# Side-chain swaps in a minibinder for NAD(P)H-dependent oxidoreductase subunit E

The target, NAD(P)H-dependent oxidoreductase subunit E: MTPERERRGAQLVAKYPNAQSALIPFLQACQEEDGYVSGDAIRDAAELTGITPAEVESIASFYSLLFKEPVGKHVIQVCRTLSCMLRGADELRDHARMRLGLANGETSADGRFTYEEVECLAACDRAPCLQHNLEFHYDVTPEDFDRQLERWRAEEPAVTMPAE

The starting binder, 80 residues long: GKPLSNYQLIKLYNALMEARHEFEQNGPPPVLAIPILEHFLEMVDAAPDSPEMRRVKRKVRELIEELIRMVEEYEHRHHH

Predicted structure:
Amino acid sequence: MTPERERRGAQLVAKYPNAQSALIPFLQACQEEDGYVSGDAIRDAAELTGITPAEVESIASFYSLLFKEPVGKHVIQVCRTLSCMLRGADELRDHARMRLGLANGETSADGRFTYEEVECLAACDRAPCLQHNLEFHYDVTPEDFDRQLERWRAEEPAVTMPAE
Amino acid sequence: GKPLSNYQLIKLYNALMEARHEFEQNGPPPVLAIPILEHFLEMVDAAPDSPEMRRVKRKVRELIEELIRMVEEYEHRHHH
């Protein structure tokens, strides 16, 4: 552990009555320093918090996406919950992937769209559903998706740089 | 550290929903330790207050508070 990281770690632990509360903020600091959460960061966090290295790694992996900045202006999230799949969410998923040209977790080359497959909170009886920038859409057909996509594309037309 | 962005709040919400599903089937996973959940409340409260952010912050806060209650009840039932 570098002297600076040790100092920051000590400050974080002193802030909380339970050292385990410092885990996420310490890992965030490590990510800021290194650009990623390294094996050394995992071990350092384990020493700091008293959580085993294996458990720290599991927690860091589970919440790892919280440390990345969003890249798409339009974040489109399609439900993958089993009850949604029984109501045709797999068809919506396949259609969305095809129309966007994106797989789960990808962002379009022009930076406009990020596509994800997520659990949907309100939607078991209203599937297939999707979320666009926190706006929920229910009973979404492929045709509905296409209409929304055209609207989103028209609001912020792609700025295509010339080919090099 | 840094306050959560709108995107990070959405990601946190979805991650916590996944963890709640796991909890309902298998008991509280390590990712739902009370100290971690309490830190997430601090991060949510520190996030910017825009009209869009207020709705998301409220949903995330309510979920975290529910999870804390669930973990506390589980631990109460399993104490000697």
């Amino acid at each position: 552990m570098t002297p600076e990281r040790e100092r920051r770690g000590a400050q974080l632990v002193a802030k909380y009555p339970n050292a385990q509360s410092a885990l996420i903020p310490f890992l965030q600091a490590c990510q800021e320093e290194d650009g990623y959460v390294s094996g050394d960061a995992i071990r350092d966090a384990a020493e700091l918090t008293g959580i085993t290295p294996a458990e720290v790694e599991s927690i860091a992996s589970f919440y790892s996406l919280l440390f990345k900045e969003p890249v798409g202006k339009h974040v489109i999230q399609v439900c993958r919950t089993l009850s949604c799949m029984l109501r045709g969410a797999d068809e919506l998923r396949d259609h969305a992937r095809m129309r966007l040209g994106l797989a789960n977790g990808e962002t379009s080359a022009d930076g406009r769209f990020t596509y994800e497959e997520v659990e949907c909170l309100a939607a078991c009886d209203r599937a297939p559903c999707l979320q666009h920038n926190l706006e929920f859409h229910y009973d979404v057909t492929p045709e509905d998706f296409d209409r929304q996509l055209e609207r989103w594309r028209a609001e912020e037309p792609a700025v295509t740089m010339p080919a090099e | 550290g840094k306050p959560l962005s709108n995107y990070q709040l959405i990601k946190l919400y979805n991650a916590l929903m996944e963890a709640r599903h796991e909890f309902e089937q298998n008991g509280p996973p390590p990712v739902l330790a009370i100290p971690i959940l309490e830190h997430f409340l601090e991060m949510v409260d520190a996030a910017p207050d825009s009209p869009e952010m207020r709705r998301v912050k409220r949903k995330v806060r309510e979920l975290i508070e529910e999870l804390i209650r669930m973990v506390e009840e589980y631990e109460h039932r399993h104490h000697h």

The site centered on a hydrophobic, helical patch formed by target I24, I59, F62, Y63, L65 and L66. Binder helices 1 and 2 and their connecting loop covered it. Helix 1 also reached the target strands carrying V75 and E116, while helix 2 met a polar rim at target N18, Q20 and S21.

All structures and binding effects described here were computed, not measured. Each trial modified the best design so far, called the template, and was compared with it.

## Trial 1: K2->R

Binder K2, in the N-terminal loop, had no stable contact with the target. Predicted affinity was essentially unchanged, and the swap was not kept. The arginine formed a salt bridge with target E32, but such a peripheral pair may gain little in competition with water.

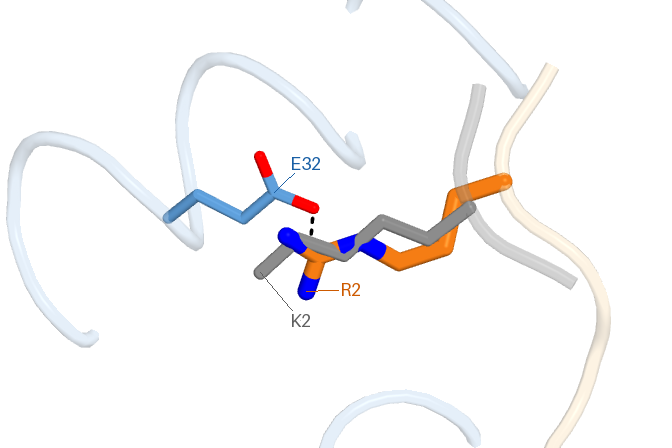
K2->R near target E32, with the old side chain gray, the new one orange and target residues blue. Dashes in these pictures mark polar contacts in a single prediction; the text follows the consensus of the predictions, so the two can differ.

## Trial 2: F40->D

Binder F40, in helix 2, lay against target I24, Y63 and L66. Predicted affinity fell sharply, so the phenylalanine stayed. The variant could not be placed reliably on the target, probably because aspartate both removed the ring's packing and put a charge among hydrophobic neighbors.

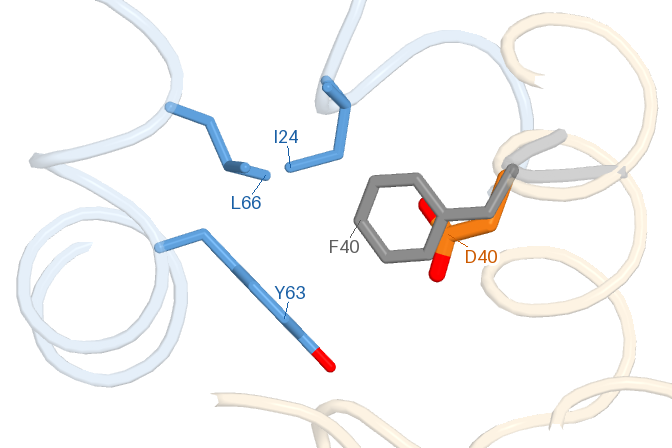
F40->D overlaid on the template's pose, with target I24, Y63 and L66.

## Trial 3: I10->L

In helix 1, binder I10 only grazed target Q77. The swap left predicted affinity about level and was set aside. Leucine rested against target L121, apparently an even trade between similar side chains.

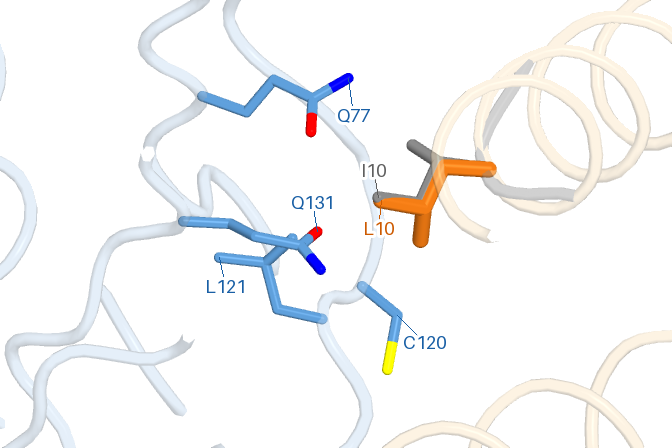
I10->L with target Q77, C120, L121 and Q131.

## Trial 4: L12->I + E18->F

Also in helix 1, binder L12 touched target L66, and binder E18 formed a salt bridge with target R80. The variant was a poorer predicted binder and was discarded. Its binding geometry was uncertain. Isoleucine's branching near the backbone may have fitted badly, and phenylalanine could not supply a salt bridge, but neither swap was tested alone.

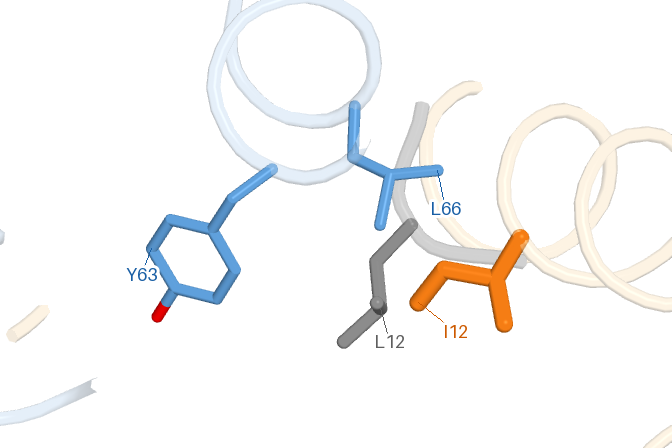
L12->I beside target Y63 and L66.

## Trial 5: V56->I

Binder V56, in helix 3, lacked a consistent partner on the target. Predicted affinity rose, and the variant became the template. Isoleucine reached target A122, while binder E52 gained packing with target F136 and a hydrogen bond to target Y138. Binder P35 lost touch with target N18. The extra carbon plausibly helped helix 3 join the interface.

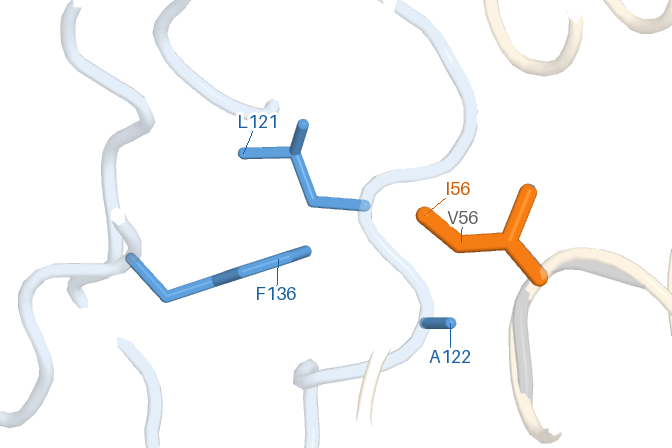
V56->I with target L121, A122 and F136.

## Trial 6: L12->F + A15->F + P35->E

Binder L12 and A15 in helix 1 both met target F62, with the leucine also touching target L66. Binder P35 in helix 2 sat against target Q20 and S21. The result was a much poorer predicted binder, and the template stood. No dependable complex emerged. The new rings may have crowded target F62, or glutamate may have fitted the rim badly.

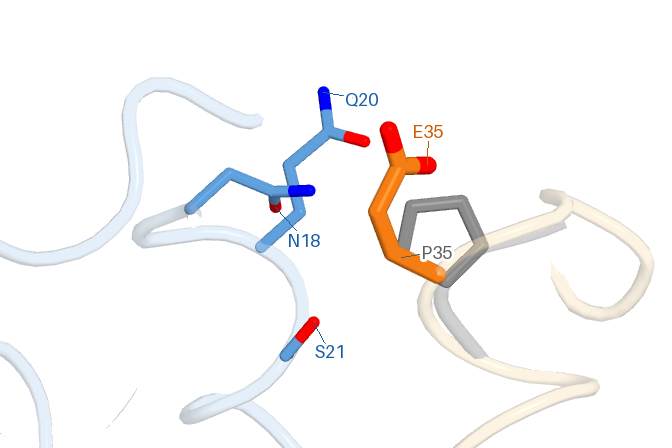
P35->E overlaid on the template's pose, with target N18, Q20 and S21.

## Trial 7: Y7->I + K59->L

Binder Y7 in helix 1 contacted target P70, V75, Q77 and E116, hydrogen-bonding to the last. Binder K59 in helix 3 touched target C120. Predicted affinity fell, and neither swap was kept.

The new isoleucine met target N133, and the leucine met target A122. Binder F40 regained target L66, but binder E52 and I56 lost their contacts from trial 5. Either the missing tyrosine or the rearranged helix 3 contacts could explain the decline.

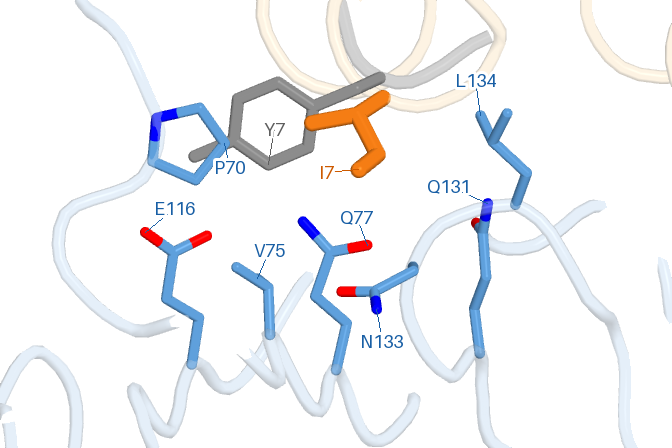
Y7->I among target residues including P70, V75, E116 and N133.

## Trial 8: Y7->F + L12->I + V31->Y

Binder Y7 still hydrogen-bonded to target E116, binder L12 touched target F62 and L66, and V31 in the binder's loop also met target F62. This combination was a poorer predicted binder and was dropped. Without a trustworthy pose, the cause remained open, although L12->I had also been part of the decline in trial 4.

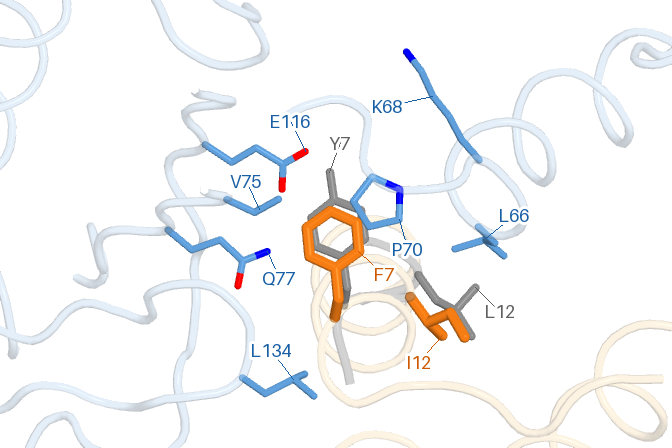
Y7->F + L12->I with target residues including L66, P70, V75 and E116.

## Trial 9: A15->K + H39->Y

Binder A15 touched target F62, and binder H39 in helix 2 lay on target I24 and P25. With both swaps, predicted affinity rose, giving a new template.

Lysine kept the contact with target F62, presumably through its hydrocarbon stem. Tyrosine retained histidine's partners and added target Y16. Binder P35 regained target N18 and formed a backbone hydrogen bond to target S21. A better-seated helix 2 may have outweighed the contacts lost with target C120, A122 and Y138, though either swap could have been responsible.

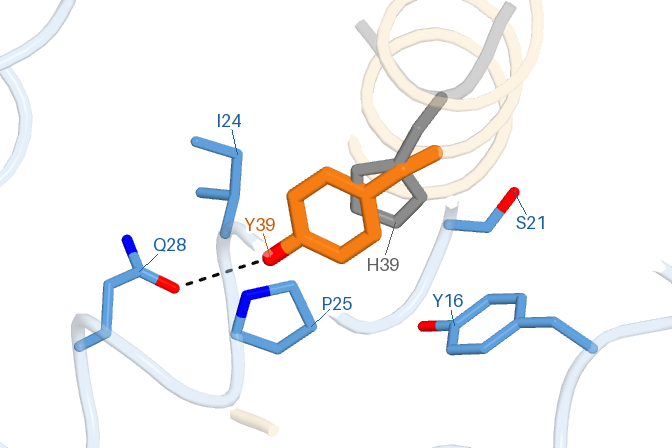
H39->Y with target Y16, S21, I24, P25 and Q28.

## Trial 10: N14->H + E18->M + E52->S

Binder N14 in helix 1 touched target V118 and hydrogen-bonded to the backbone of target E119. Binder E18 now only brushed target R80, and binder E52 in helix 3 had no lasting contact. Predicted affinity fell steeply, and the template was retained.

Histidine lost the hydrogen bond and scarcely reached target V118, while methionine and serine found no stable partners. The missing bond is a plausible cause, but removing two negative charges may also have mattered.

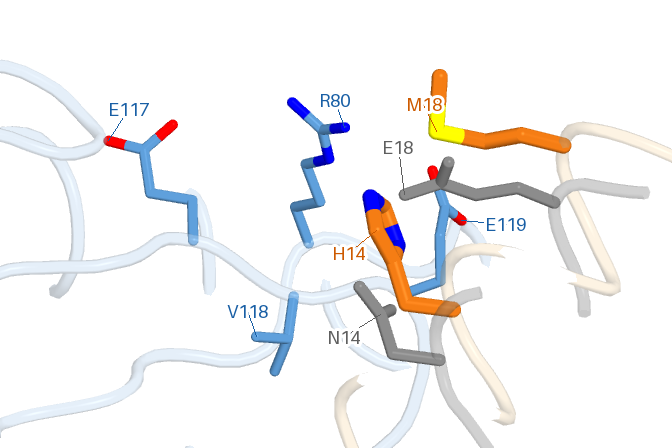
N14->H + E18->M with target R80, E117, V118 and E119.

## Trial 11: K15->R + F40->K

Binder K15 rested on target F62, and binder F40 on target I24. The pair made a far poorer predicted binder and was abandoned. No convincing pose was found. By analogy with trial 2, a charge at binder position 40 was the likelier problem, although arginine could have contributed.

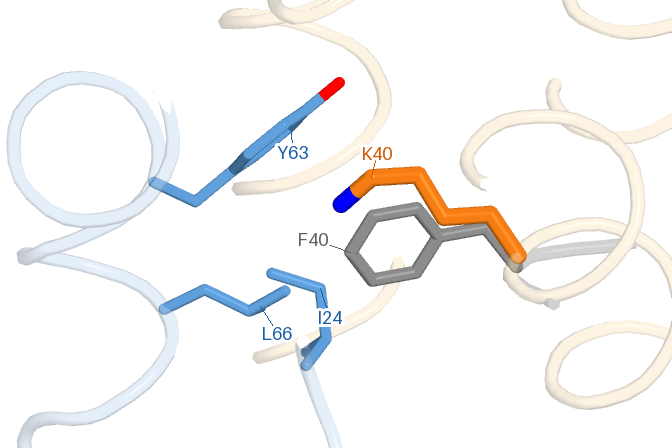
F40->K overlaid on the template's pose, with target I24, Y63 and L66.

## Trial 12: L16->I + E42->Q

Binder L16 in helix 1 had no regular target partner, whereas binder E42 in helix 2 leaned on target Y16. Predicted affinity fell, leaving the template as it was. Isoleucine just reached target Y63, which binder V31 now also contacted, and glutamine only skimmed target Y16. That looser contact, or isoleucine's lower helix propensity, may account for the loss.

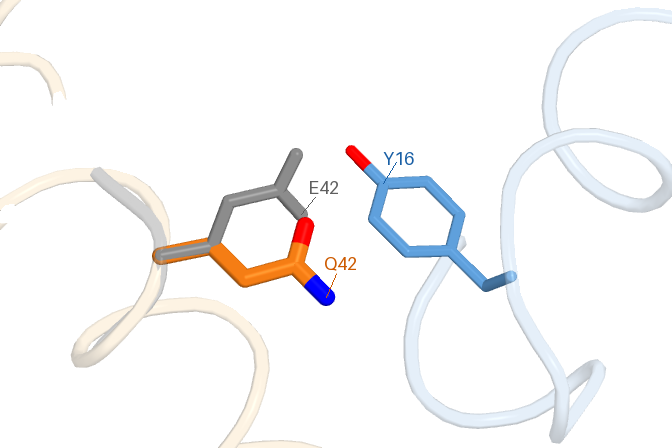
E42->Q beside target Y16.

## Trial 13: K11->I + L37->I + F40->W

Binder K11 in helix 1 lightly touched target L65 and L66. In helix 2, binder L37 had no persistent contact, and binder F40 met target I24. The variant was a better predicted binder, and all three swaps entered the template.

Binder I11 nestled against target L65, L66 and V75, binder W40 spanned target I24, Y63 and L66, and binder I37 grazed target Y63. The binder also shifted: its Y7 left target E116 for K73, and its N14 hydrogen-bonded to target Q131 and the backbone of target N133. Fuller coverage of the hydrophobic patch probably helped, though the swaps' separate effects were unknown.

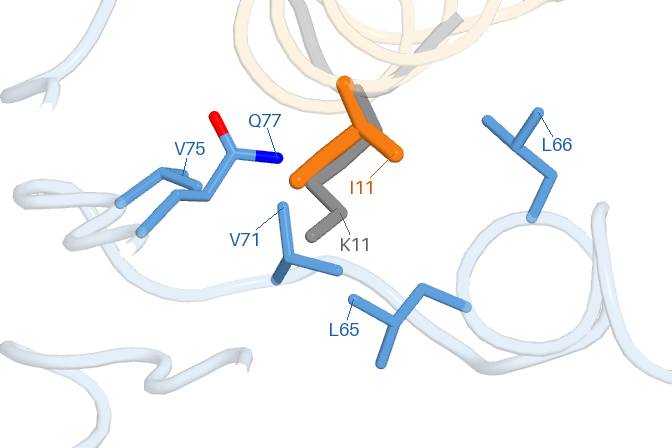
K11->I with target L65, L66, V71, V75 and Q77.

## Trial 14: Y7->M + N14->K + I36->E

Binder Y7 now lay along target V71, G72 and K73, and binder N14 hydrogen-bonded to target Q77, Q131 and N133. Binder I36 in helix 2 touched target L23 and Y63. A large fall in predicted affinity ruled out this set. The pose was unresolved, but lysine may have disrupted the hydrogen bonds, and glutamate would have brought charge to a hydrophobic surface.

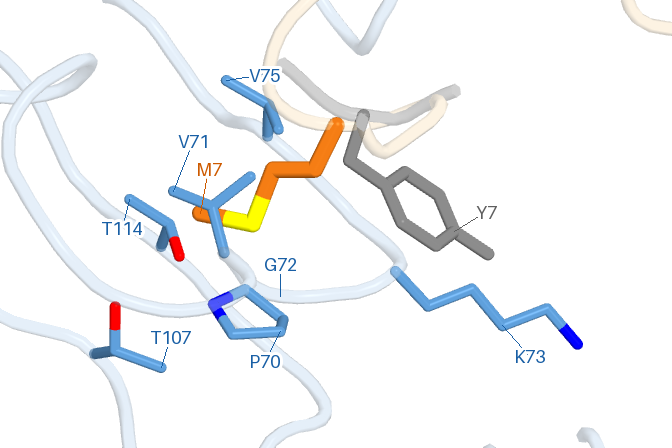
Y7->M overlaid on the template's pose, near target residues including V71, G72 and K73.

## Trial 15: P35->D

Binder P35 fitted against target N18, Q20 and S21, with a backbone hydrogen bond to the serine. This single swap gave a much poorer predicted binder, so proline remained. The variant had no well-defined placement. Although polar, the rim seemed to prefer proline's compact, uncharged ring, whose rigidity may also have shaped helix 2. Trial 6 was consistent with this reading.

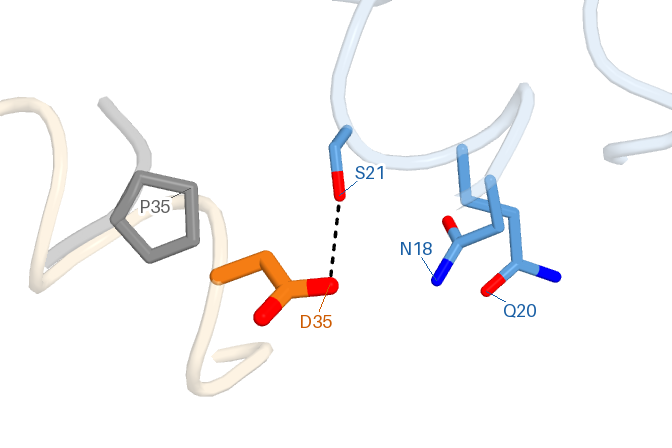
P35->D with target N18, Q20 and S21.

## Trial 16: Y13->W + A19->W + Y39->Q

In helix 1, binder Y13 touched target L134, and binder A19 touched target F62. Binder Y39 covered target I24 and P25 and hydrogen-bonded to target Q28. Predicted affinity fell greatly, and the swaps were rejected. No reliable structure was available to explain why. Tryptophan may have been too large for alanine's space, or the loss of tyrosine's ring may have loosened helix 2.

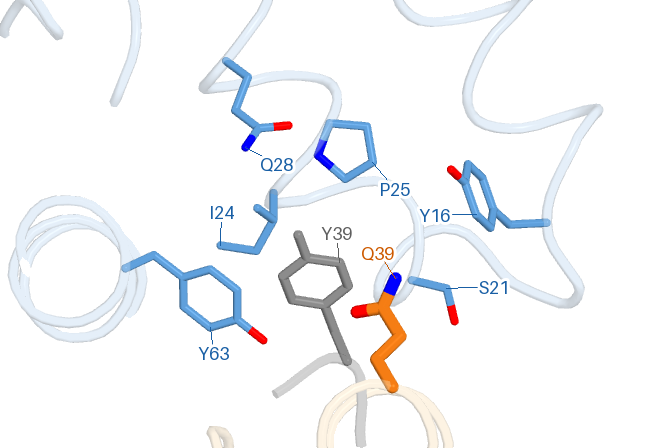
Y39->Q with target residues including Y16, I24, P25 and Q28.

## The resulting design

The best design came from trial 13 and was a far better predicted binder than the starting one. It carried K11->I + A15->K + L37->I + H39->Y + F40->W + V56->I.

Its sequence: GKPLSNYQLIILYNKLMEARHEFEQNGPPPVLAIPIIEYWLEMVDAAPDSPEMRRIKRKVRELIEELIRMVEEYEHRHHH

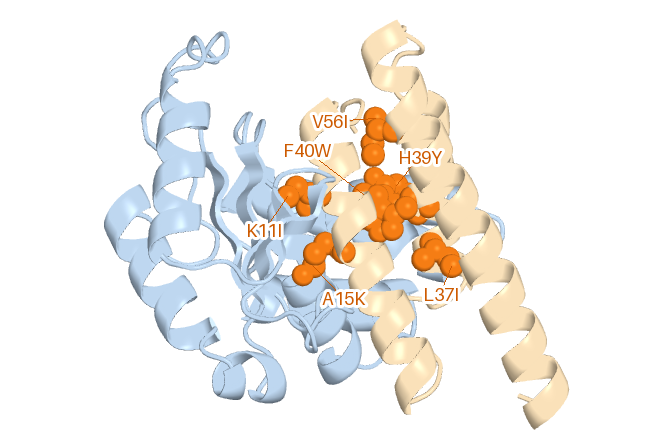
The final complex, with the target pale blue, the binder pale orange and side chains that differ from the start as orange spheres.

## What the target wants from a binder

The predictions favored hydrophobic side chains over the central patch: binder I11 and L12 against target L66, and binder V31, I36 and W40 around target Y63. At the rim, they favored proline at binder position 35 and tyrosine at 39. Isoleucine at binder position 56, which finally lay against target L134, was the only gain traced to a single swap.

The favored design also matched polar groups to partners. Binder N14 hydrogen-bonded to target Q77, Q131 and N133, while binder K15 lay across target F62 and formed a salt bridge with target E116.

The clearest swaps to avoid were aspartates at binder positions 35 and 40, and combined swaps suggested the same caution for other charges there. The predictions also disfavored replacing binder Y7, L12 or N14, adding charge at binder position 36, and placing large rings at binder positions 15 or 19, although these were tested only alongside other swaps.